Binder notes: a helical minibinder on a Nudix hydrolase domain-containing protein from Lachnospiraceae

The surface covered by the binder is a mixed one. Two exposed aromatic and aliphatic patches sit beside a strongly charged helix, with strands and loops filling the space between them. The target is a Nudix hydrolase domain-containing protein from Lachnospiraceae, and the sequence used may be only one domain of it. The binder is a 76-residue helical minibinder. Every structure and every outcome on this page is computed by a structure prediction model; none has been tested in the laboratory.

Target sequence: MRLLKKITDMEILNKEGITEAEPRFAARAVMVNDNNEIAVMYSPVFHLYSLPGGGIQDGENRREAVKREVLEETGYLCEIVQELGYVYENRAHCDFVQYSYYYVVKTAGLQGQTNLEEDERKSGMHVQWHSLEETIRLITDPVHDTVQKKFIQAKDRTALEEFLRVRKTD

Starting binder sequence: EYLSRFFTPKEVKLFRKAEKALDDYAKEHNPNGKITKADFEKVAKEFLKEHGGRSSYIIITALARRAFGDFDLPEQ

On the target, the site includes Pro44, Val45 and Phe46, the strand residues His47 and Leu48, the charged helix stretch Asp119, Glu120 and Lys122, and a further helix with Gln148, Lys149 and Ile152. In the starting model, the binder's first helix and the loops at either end of it cover much of this. Binder Phe6 packs against target Phe46, Leu48 and Ile152, while Tyr2 and Leu3 reach the Asp119 region. Binder Arg16 and Arg66, from the second and fourth helices, both pair with target Asp119. Each variant below is compared with the best design so far, which at first is the starting design.

1. The first variant carries p.Phe6Leu, and it comes out level with the starting design in the prediction. Phe6 sits in the first helix, against target Phe46, Leu48 and Ile152. The model does not place the variant confidently, so the new contacts cannot be read. Leucine is smaller but still greasy, which may be why little changes. The starting design stays the reference.

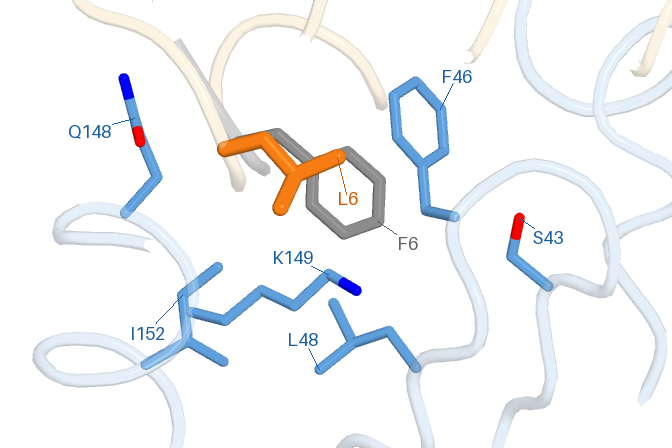
Close-up of p.Phe6Leu near target Phe46, Leu48 and Ile152, with the old side chain gray, the new one orange and the target residues blue. Here and below, any dashes link polar atoms that lie close in one sampled model; the description keeps to bonds found in a majority of the models.

2. With p.Arg16Met, the predicted ranking is again about the same. Arg16, in the second helix, forms a salt bridge with target Asp119, and uncharged methionine cannot. The binder's Arg66 also pairs with Asp119 in the starting model, which perhaps softens the loss, but the variant's own pose is too uncertain to show it. The mutation is not carried forward.

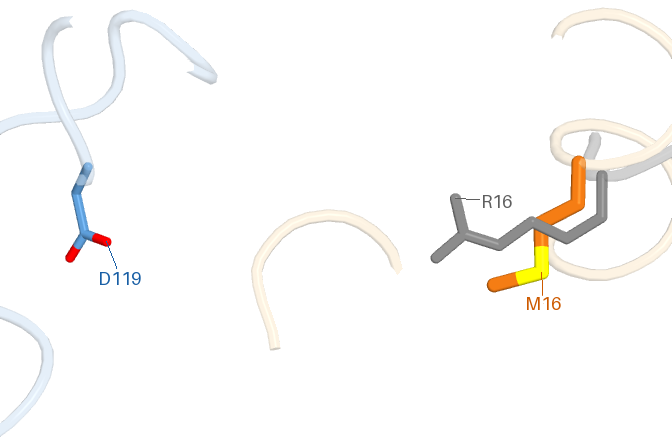
Close-up of p.Arg16Met beside target Asp119.

3. The mutation p.Glu1Arg reverses a charge at the start of the chain, and predicted binding stays essentially unchanged. Glu1 pairs with target Arg24 and hydrogen-bonds to the backbone of Gly55, but lies near the like-charged Glu69. Arg1 gives up the Arg24 pairing and forms a salt bridge with target Glu117 instead. One charge pair seems to replace another, a plausible reason for the even result. The starting design remains the best so far.

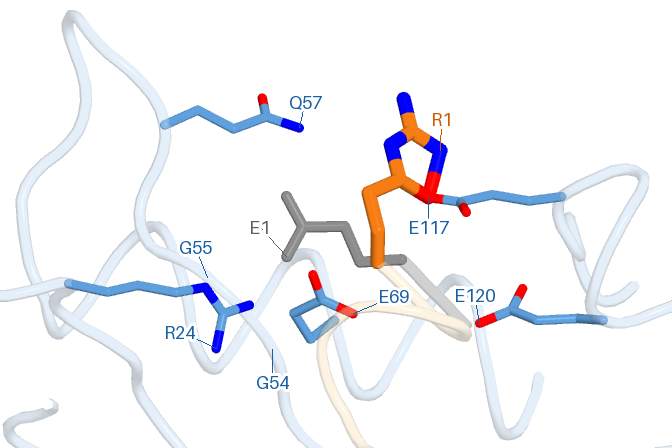
Close-up of p.Glu1Arg with target Arg24, Gly55, Glu69 and Glu117.

4. Next comes p.Arg5Ser in the first helix, which neither gains nor loses noticeably in the prediction. Arg5 has a salt bridge with target Glu73 and hydrogen bonds to Ser50 and to the backbone of Leu51 and Gly53, yet it also lies close to target Arg28, another positive charge. The short serine keeps only slight contact with Arg28, Gly53 and Ile152. Losing the favorable contacts may be offset by losing the repulsion. The reference does not change.

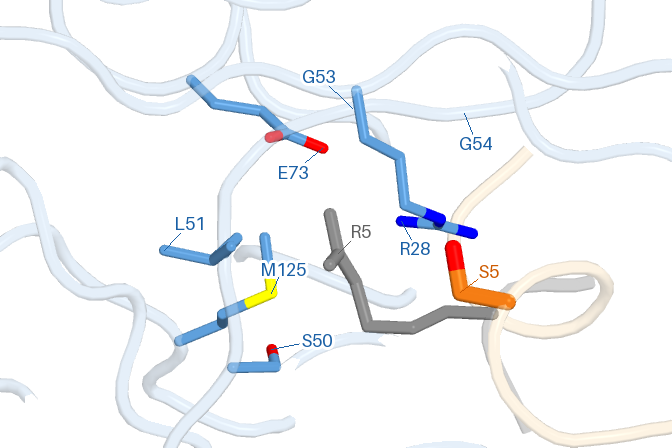
Close-up of p.Arg5Ser with target Arg28, Ser50, Gly53 and Glu73.

5. At the same position, p.Arg5Gln comes out ahead in the prediction and becomes the best design so far. Gln5 also gives up the salt bridge and hydrogen bonds of Arg5, keeping light contact with target Arg28, Gly53, Gln148 and Ile152. Elsewhere, binder Arg65 now packs on target His47 and binder Asp70 hydrogen-bonds to it, while Pro9 loses Phe96 and Arg66 loses its salt bridge with Asp119. Removing the positive charge near Arg28 may help, but serine does that too without a gain, so glutamine's longer polar side chain may also matter.

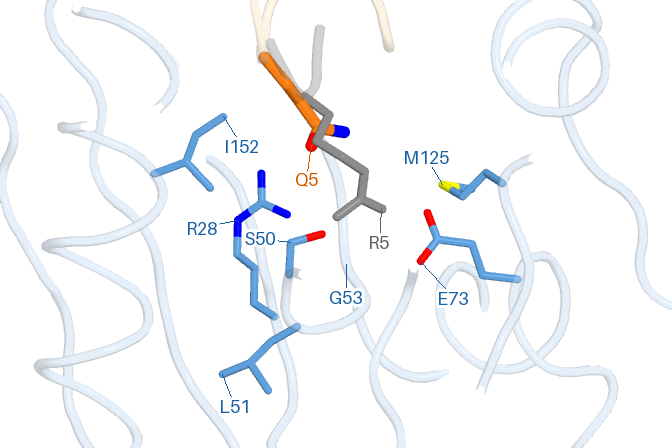
Close-up of p.Arg5Gln with target Arg28, Gly53, Glu73 and Ile152.

6. Built on the Gln5 design, p.Arg65His is predicted to bind worse. Arg65 lies in the fourth helix, where its side chain hydrogen-bonds to the backbone of target Val45 and packs on Val45 and His47. Histidine is shorter and probably cannot keep all of this, although the variant is not placed well enough to check. Arg65 is kept.

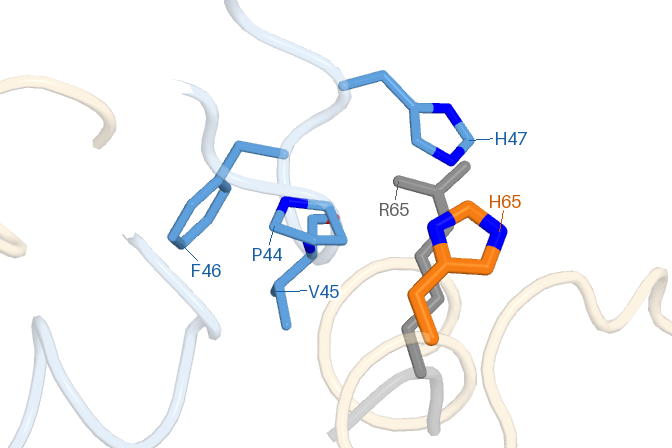
Close-up of p.Arg65His with target Val45 and His47.

7. A small change of shape, p.Leu3Ile, brings a predicted loss. Leu3 is in the first helix and packs on target Asp119. Isoleucine is just as greasy and about the same size, so polarity cannot explain the result; the different branching may fit less well. No reliable new contacts are available to test that idea, and Leu3 stays.

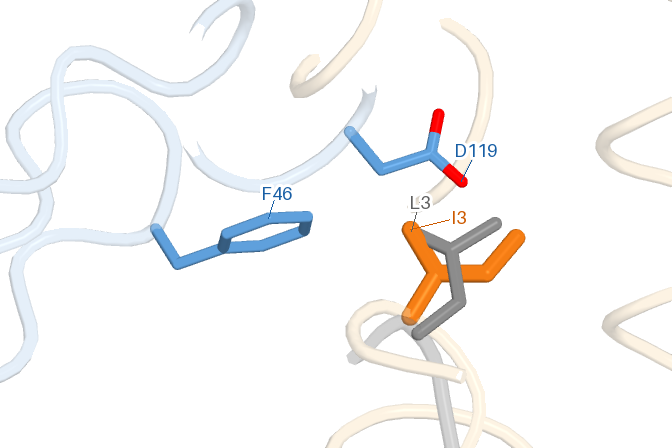
Close-up of p.Leu3Ile with target Phe46 and Asp119.

8. The charge reversal p.Glu11Arg falls far behind in the prediction. In the best design so far, Glu11, on the second helix, makes only slight contact with target Gln148. So small a contact does not explain so large a drop, and the variant has no trustworthy pose to add detail. The cause stays open, and Glu11 is retained.

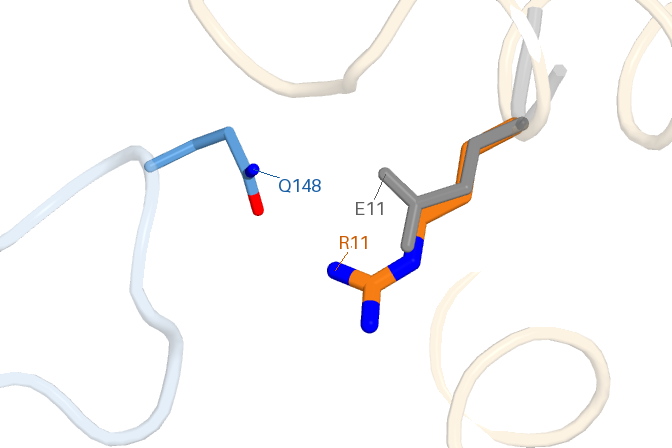
Close-up of p.Glu11Arg near target Gln148, with the variant laid onto the earlier design's pose.

9. Position 6 is tried again with p.Phe6Trp, which is expected to reduce affinity by a large margin. Phe6 packs against target Phe46 and Leu48 in the current best design. Tryptophan is also aromatic but bulkier, so it may be too large for the space, an inference that the uncertain model of the variant cannot confirm. Phe6 remains in place.

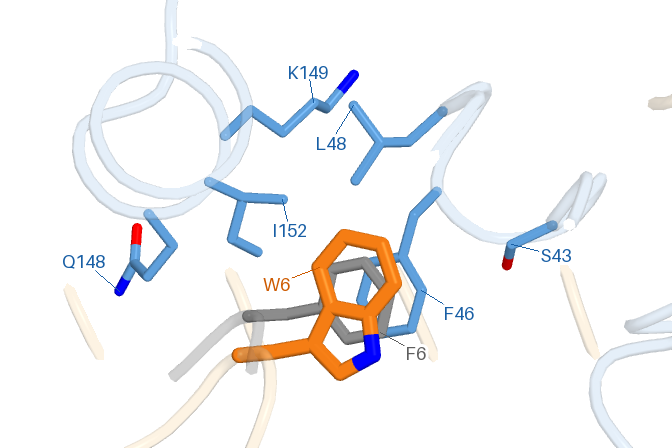
Close-up of p.Phe6Trp with target Phe46, Leu48 and Ile152.

10. The variant p.Leu3Val ends up far behind the best design so far in the prediction. Valine is greasy like leucine but smaller, and it probably fills less of the space beside target Asp119. The model gives no dependable contacts for Val3. Leucine is again carried forward.

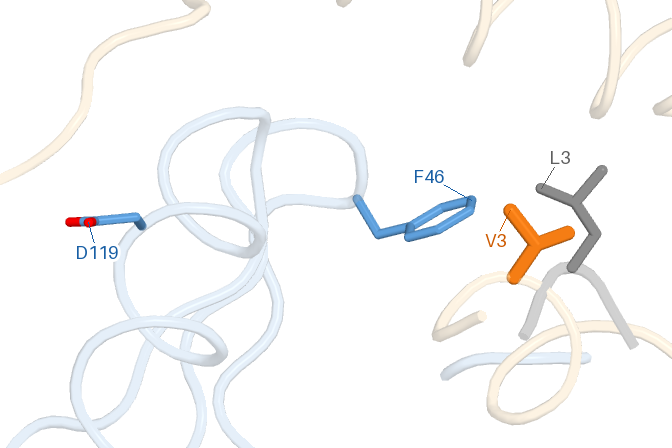
Close-up of p.Leu3Val with target Phe46 and Asp119.

11. In the loop after the first helix, p.Thr8Leu is predicted to bind better, and it becomes the best design so far. Both Thr8 and Leu8 pack on target Cys94, but the whole pose shifts. Binder Leu3 and Phe15 now reach target Phe46, and Gln5 packs on Ile152, while Asp70 loses its hydrogen bond to His47. A greasier side chain at position 8 may favor this arrangement, though the shift makes it hard to separate cause from consequence.

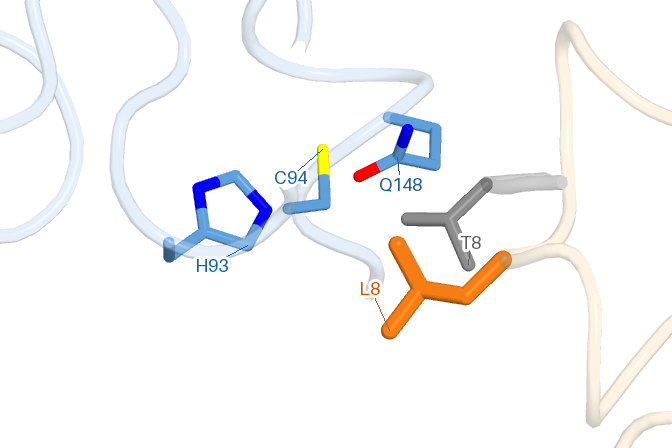
Close-up of p.Thr8Leu with target His93, Cys94 and Gln148.

12. Returning the same position to a polar residue, p.Leu8Gln comes out far behind in the prediction. Gln8 still packs on target Cys94, so that contact alone does not account for the result. Gln5 loses Ile152 and Phe15 loses Phe46. A polar side chain seems to suit this spot poorly, in line with leucine's advantage over threonine. Leu8 is kept.

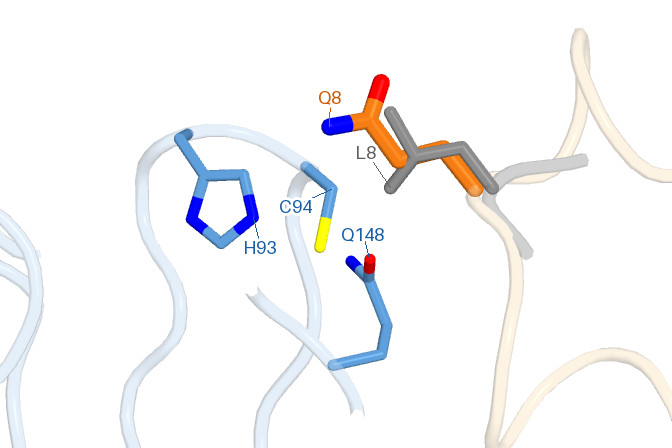
Close-up of p.Leu8Gln with target His93, Cys94 and Gln148.

13. The mutation p.Phe6Met leaves the predicted ranking about where it was. Met6 keeps the packing of Phe6 on target Phe46, Leu48 and Lys149. Tyr2 loses a hydrogen bond to Ser123, and Gln5 loses its packing on Ile152. Methionine is greasy enough to hold the central contacts, which may balance those losses. The best design so far still has Phe6.

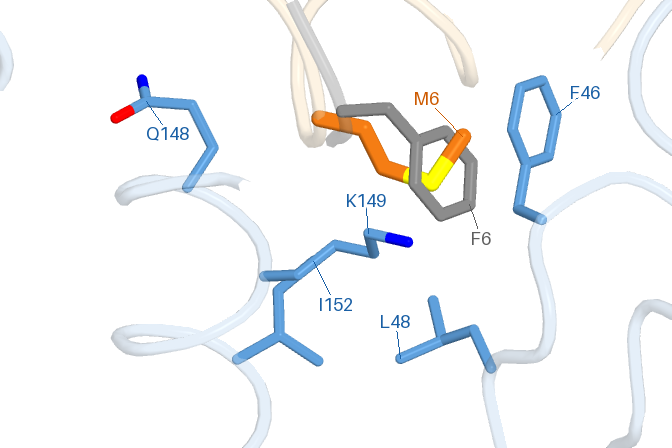
Close-up of p.Phe6Met with target Phe46, Leu48 and Lys149.

14. With p.Phe6Ile, the variant shows a predicted gain and becomes the best design so far. Ile6 packs on the same target residues, Phe46, Leu48 and Lys149, and its backbone hydrogen-bonds to Thr146. Gln5 gains a hydrogen bond to Arg28, and Ile58 packs on Asp145, whereas Tyr2 loses its contacts with Ser123 and Gln5 no longer packs on Ile152. A compact aliphatic side chain appears to suit the site, but since leucine and methionine come out only level, greasiness alone is not the reason.

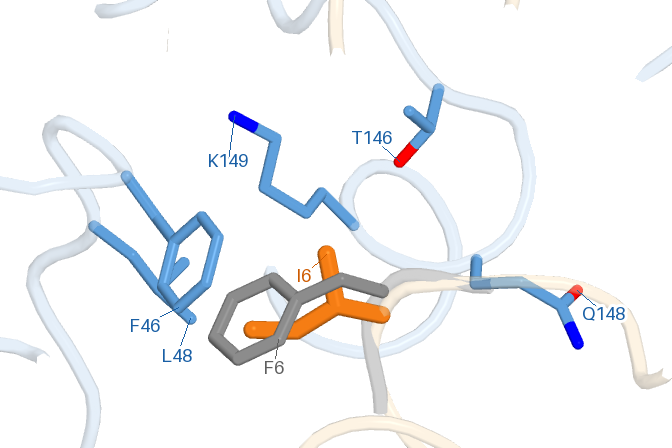
Close-up of p.Phe6Ile with target Phe46, Leu48, Thr146 and Lys149.

15. On this new background, p.Leu3Pro is expected to weaken binding greatly. Leu3 now packs on both target Phe46 and Asp119. Proline is poorly tolerated in many helical positions and lacks leucine's reach, so either the fold or the contact may suffer. The variant's pose is too unsure to tell which, and Leu3 stays.

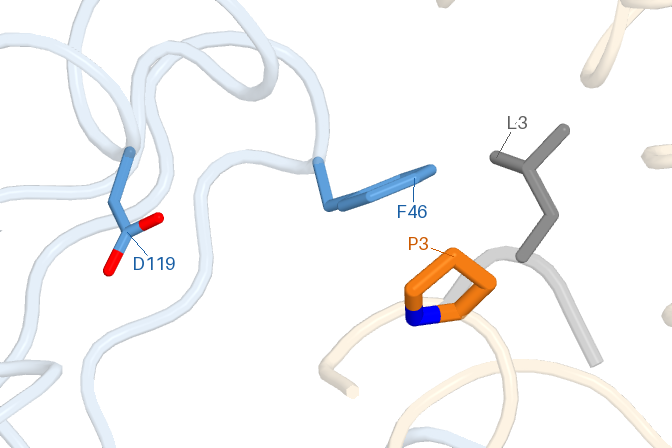
Close-up of p.Leu3Pro with target Phe46 and Asp119.

16. The variant p.Leu3His also drops far behind in the prediction. His3 still packs on target Phe46 and Asp119, and Tyr2 even gains packing on Ser43 and Ser123, while Gln5 loses its hydrogen bond to Arg28. The contact list therefore looks milder than the outcome. Histidine's polarity may be a poor match for Phe46. The best design so far is unchanged.

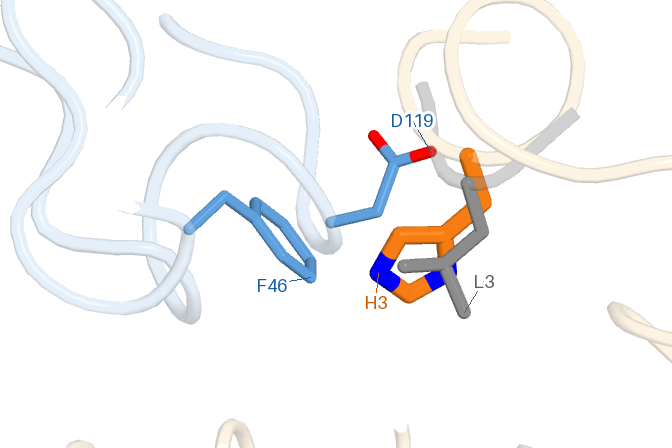
Close-up of p.Leu3His with target Phe46 and Asp119.

17. Another charge reversal, p.Glu19Lys, gives a large predicted loss. In the best design so far, Glu19 on the second helix forms a salt bridge with target Lys122. Lysine would set two positive charges near each other instead, a likely reason for the drop, although the variant is not confidently placed. Glu19 is kept.

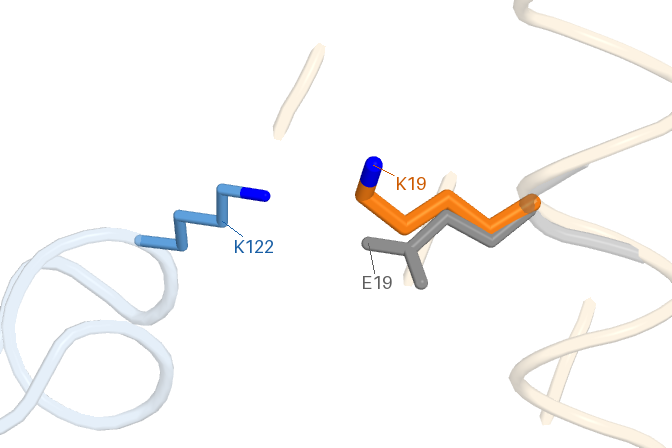
Close-up of p.Glu19Lys near target Lys122, with the variant laid onto the earlier design's pose.

18. In the fourth helix, p.Arg66His is predicted to bind much worse. Arg66 packs on target Val45 and Lys122 despite the like charge of the lysine. His66 still packs on Lys122 and hydrogen-bonds to its backbone, but it no longer reaches Val45. The shorter side chain may cost more in packing than it gains from easing the repulsion. Arg66 remains.

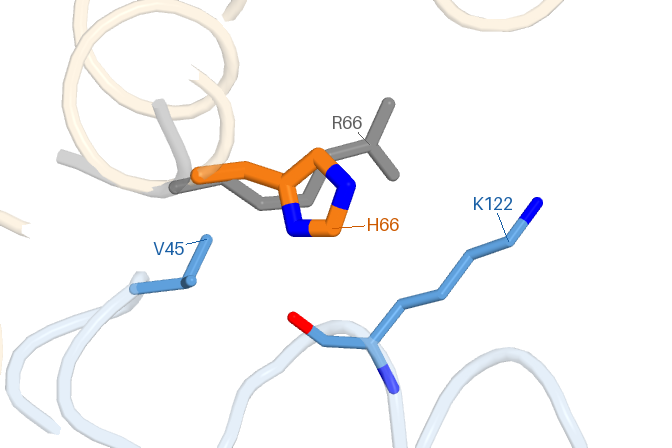
Close-up of p.Arg66His with target Val45 and Lys122.

The overall best is the design from variant 14, which carries p.Arg5Gln/p.Phe6Ile/p.Thr8Leu relative to the start and comes out far ahead of it in the prediction.

Final binder sequence: EYLSQIFLPKEVKLFRKAEKALDDYAKEHNPNGKITKADFEKVAKEFLKEHGGRSSYIIITALARRAFGDFDLPEQ

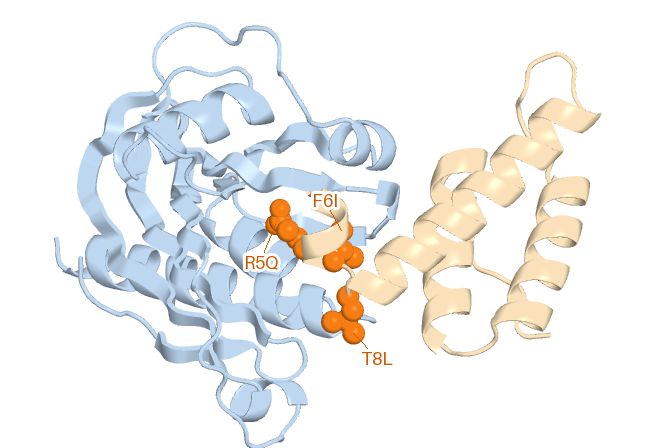
The whole final complex, with the target pale blue, the binder pale orange and the changed side chains as orange spheres.

What this target wants from a binder, as far as the predictions go, is a greasy first helix framed by well-placed charges. Target Phe46 is the center: binder Leu3, Ile6, Phe7, Phe15 and Ala62 all pack on it in the final model. Position 3 favors leucine, and isoleucine, valine, proline and histidine all fall behind. Position 6 favors a medium-sized aliphatic side chain, with isoleucine ahead and tryptophan best avoided. Position 8, against Cys94, favors leucine over the polar threonine and glutamine.

Around that core, the predictions favor an uncharged polar side chain at position 5, near target Arg28, with glutamine ahead of serine. They favor a negative charge at position 19, facing Lys122, and arginine at positions 65 and 66, beside Val45. Glu11 is also worth keeping, though its contacts do not show why. Positions 1 and 16 look more forgiving, but each was tried with only one replacement, and only in the starting design. The main things to avoid are polar side chains at positions 3 and 8, excess bulk at position 6, and a positive charge facing Lys122 from position 19.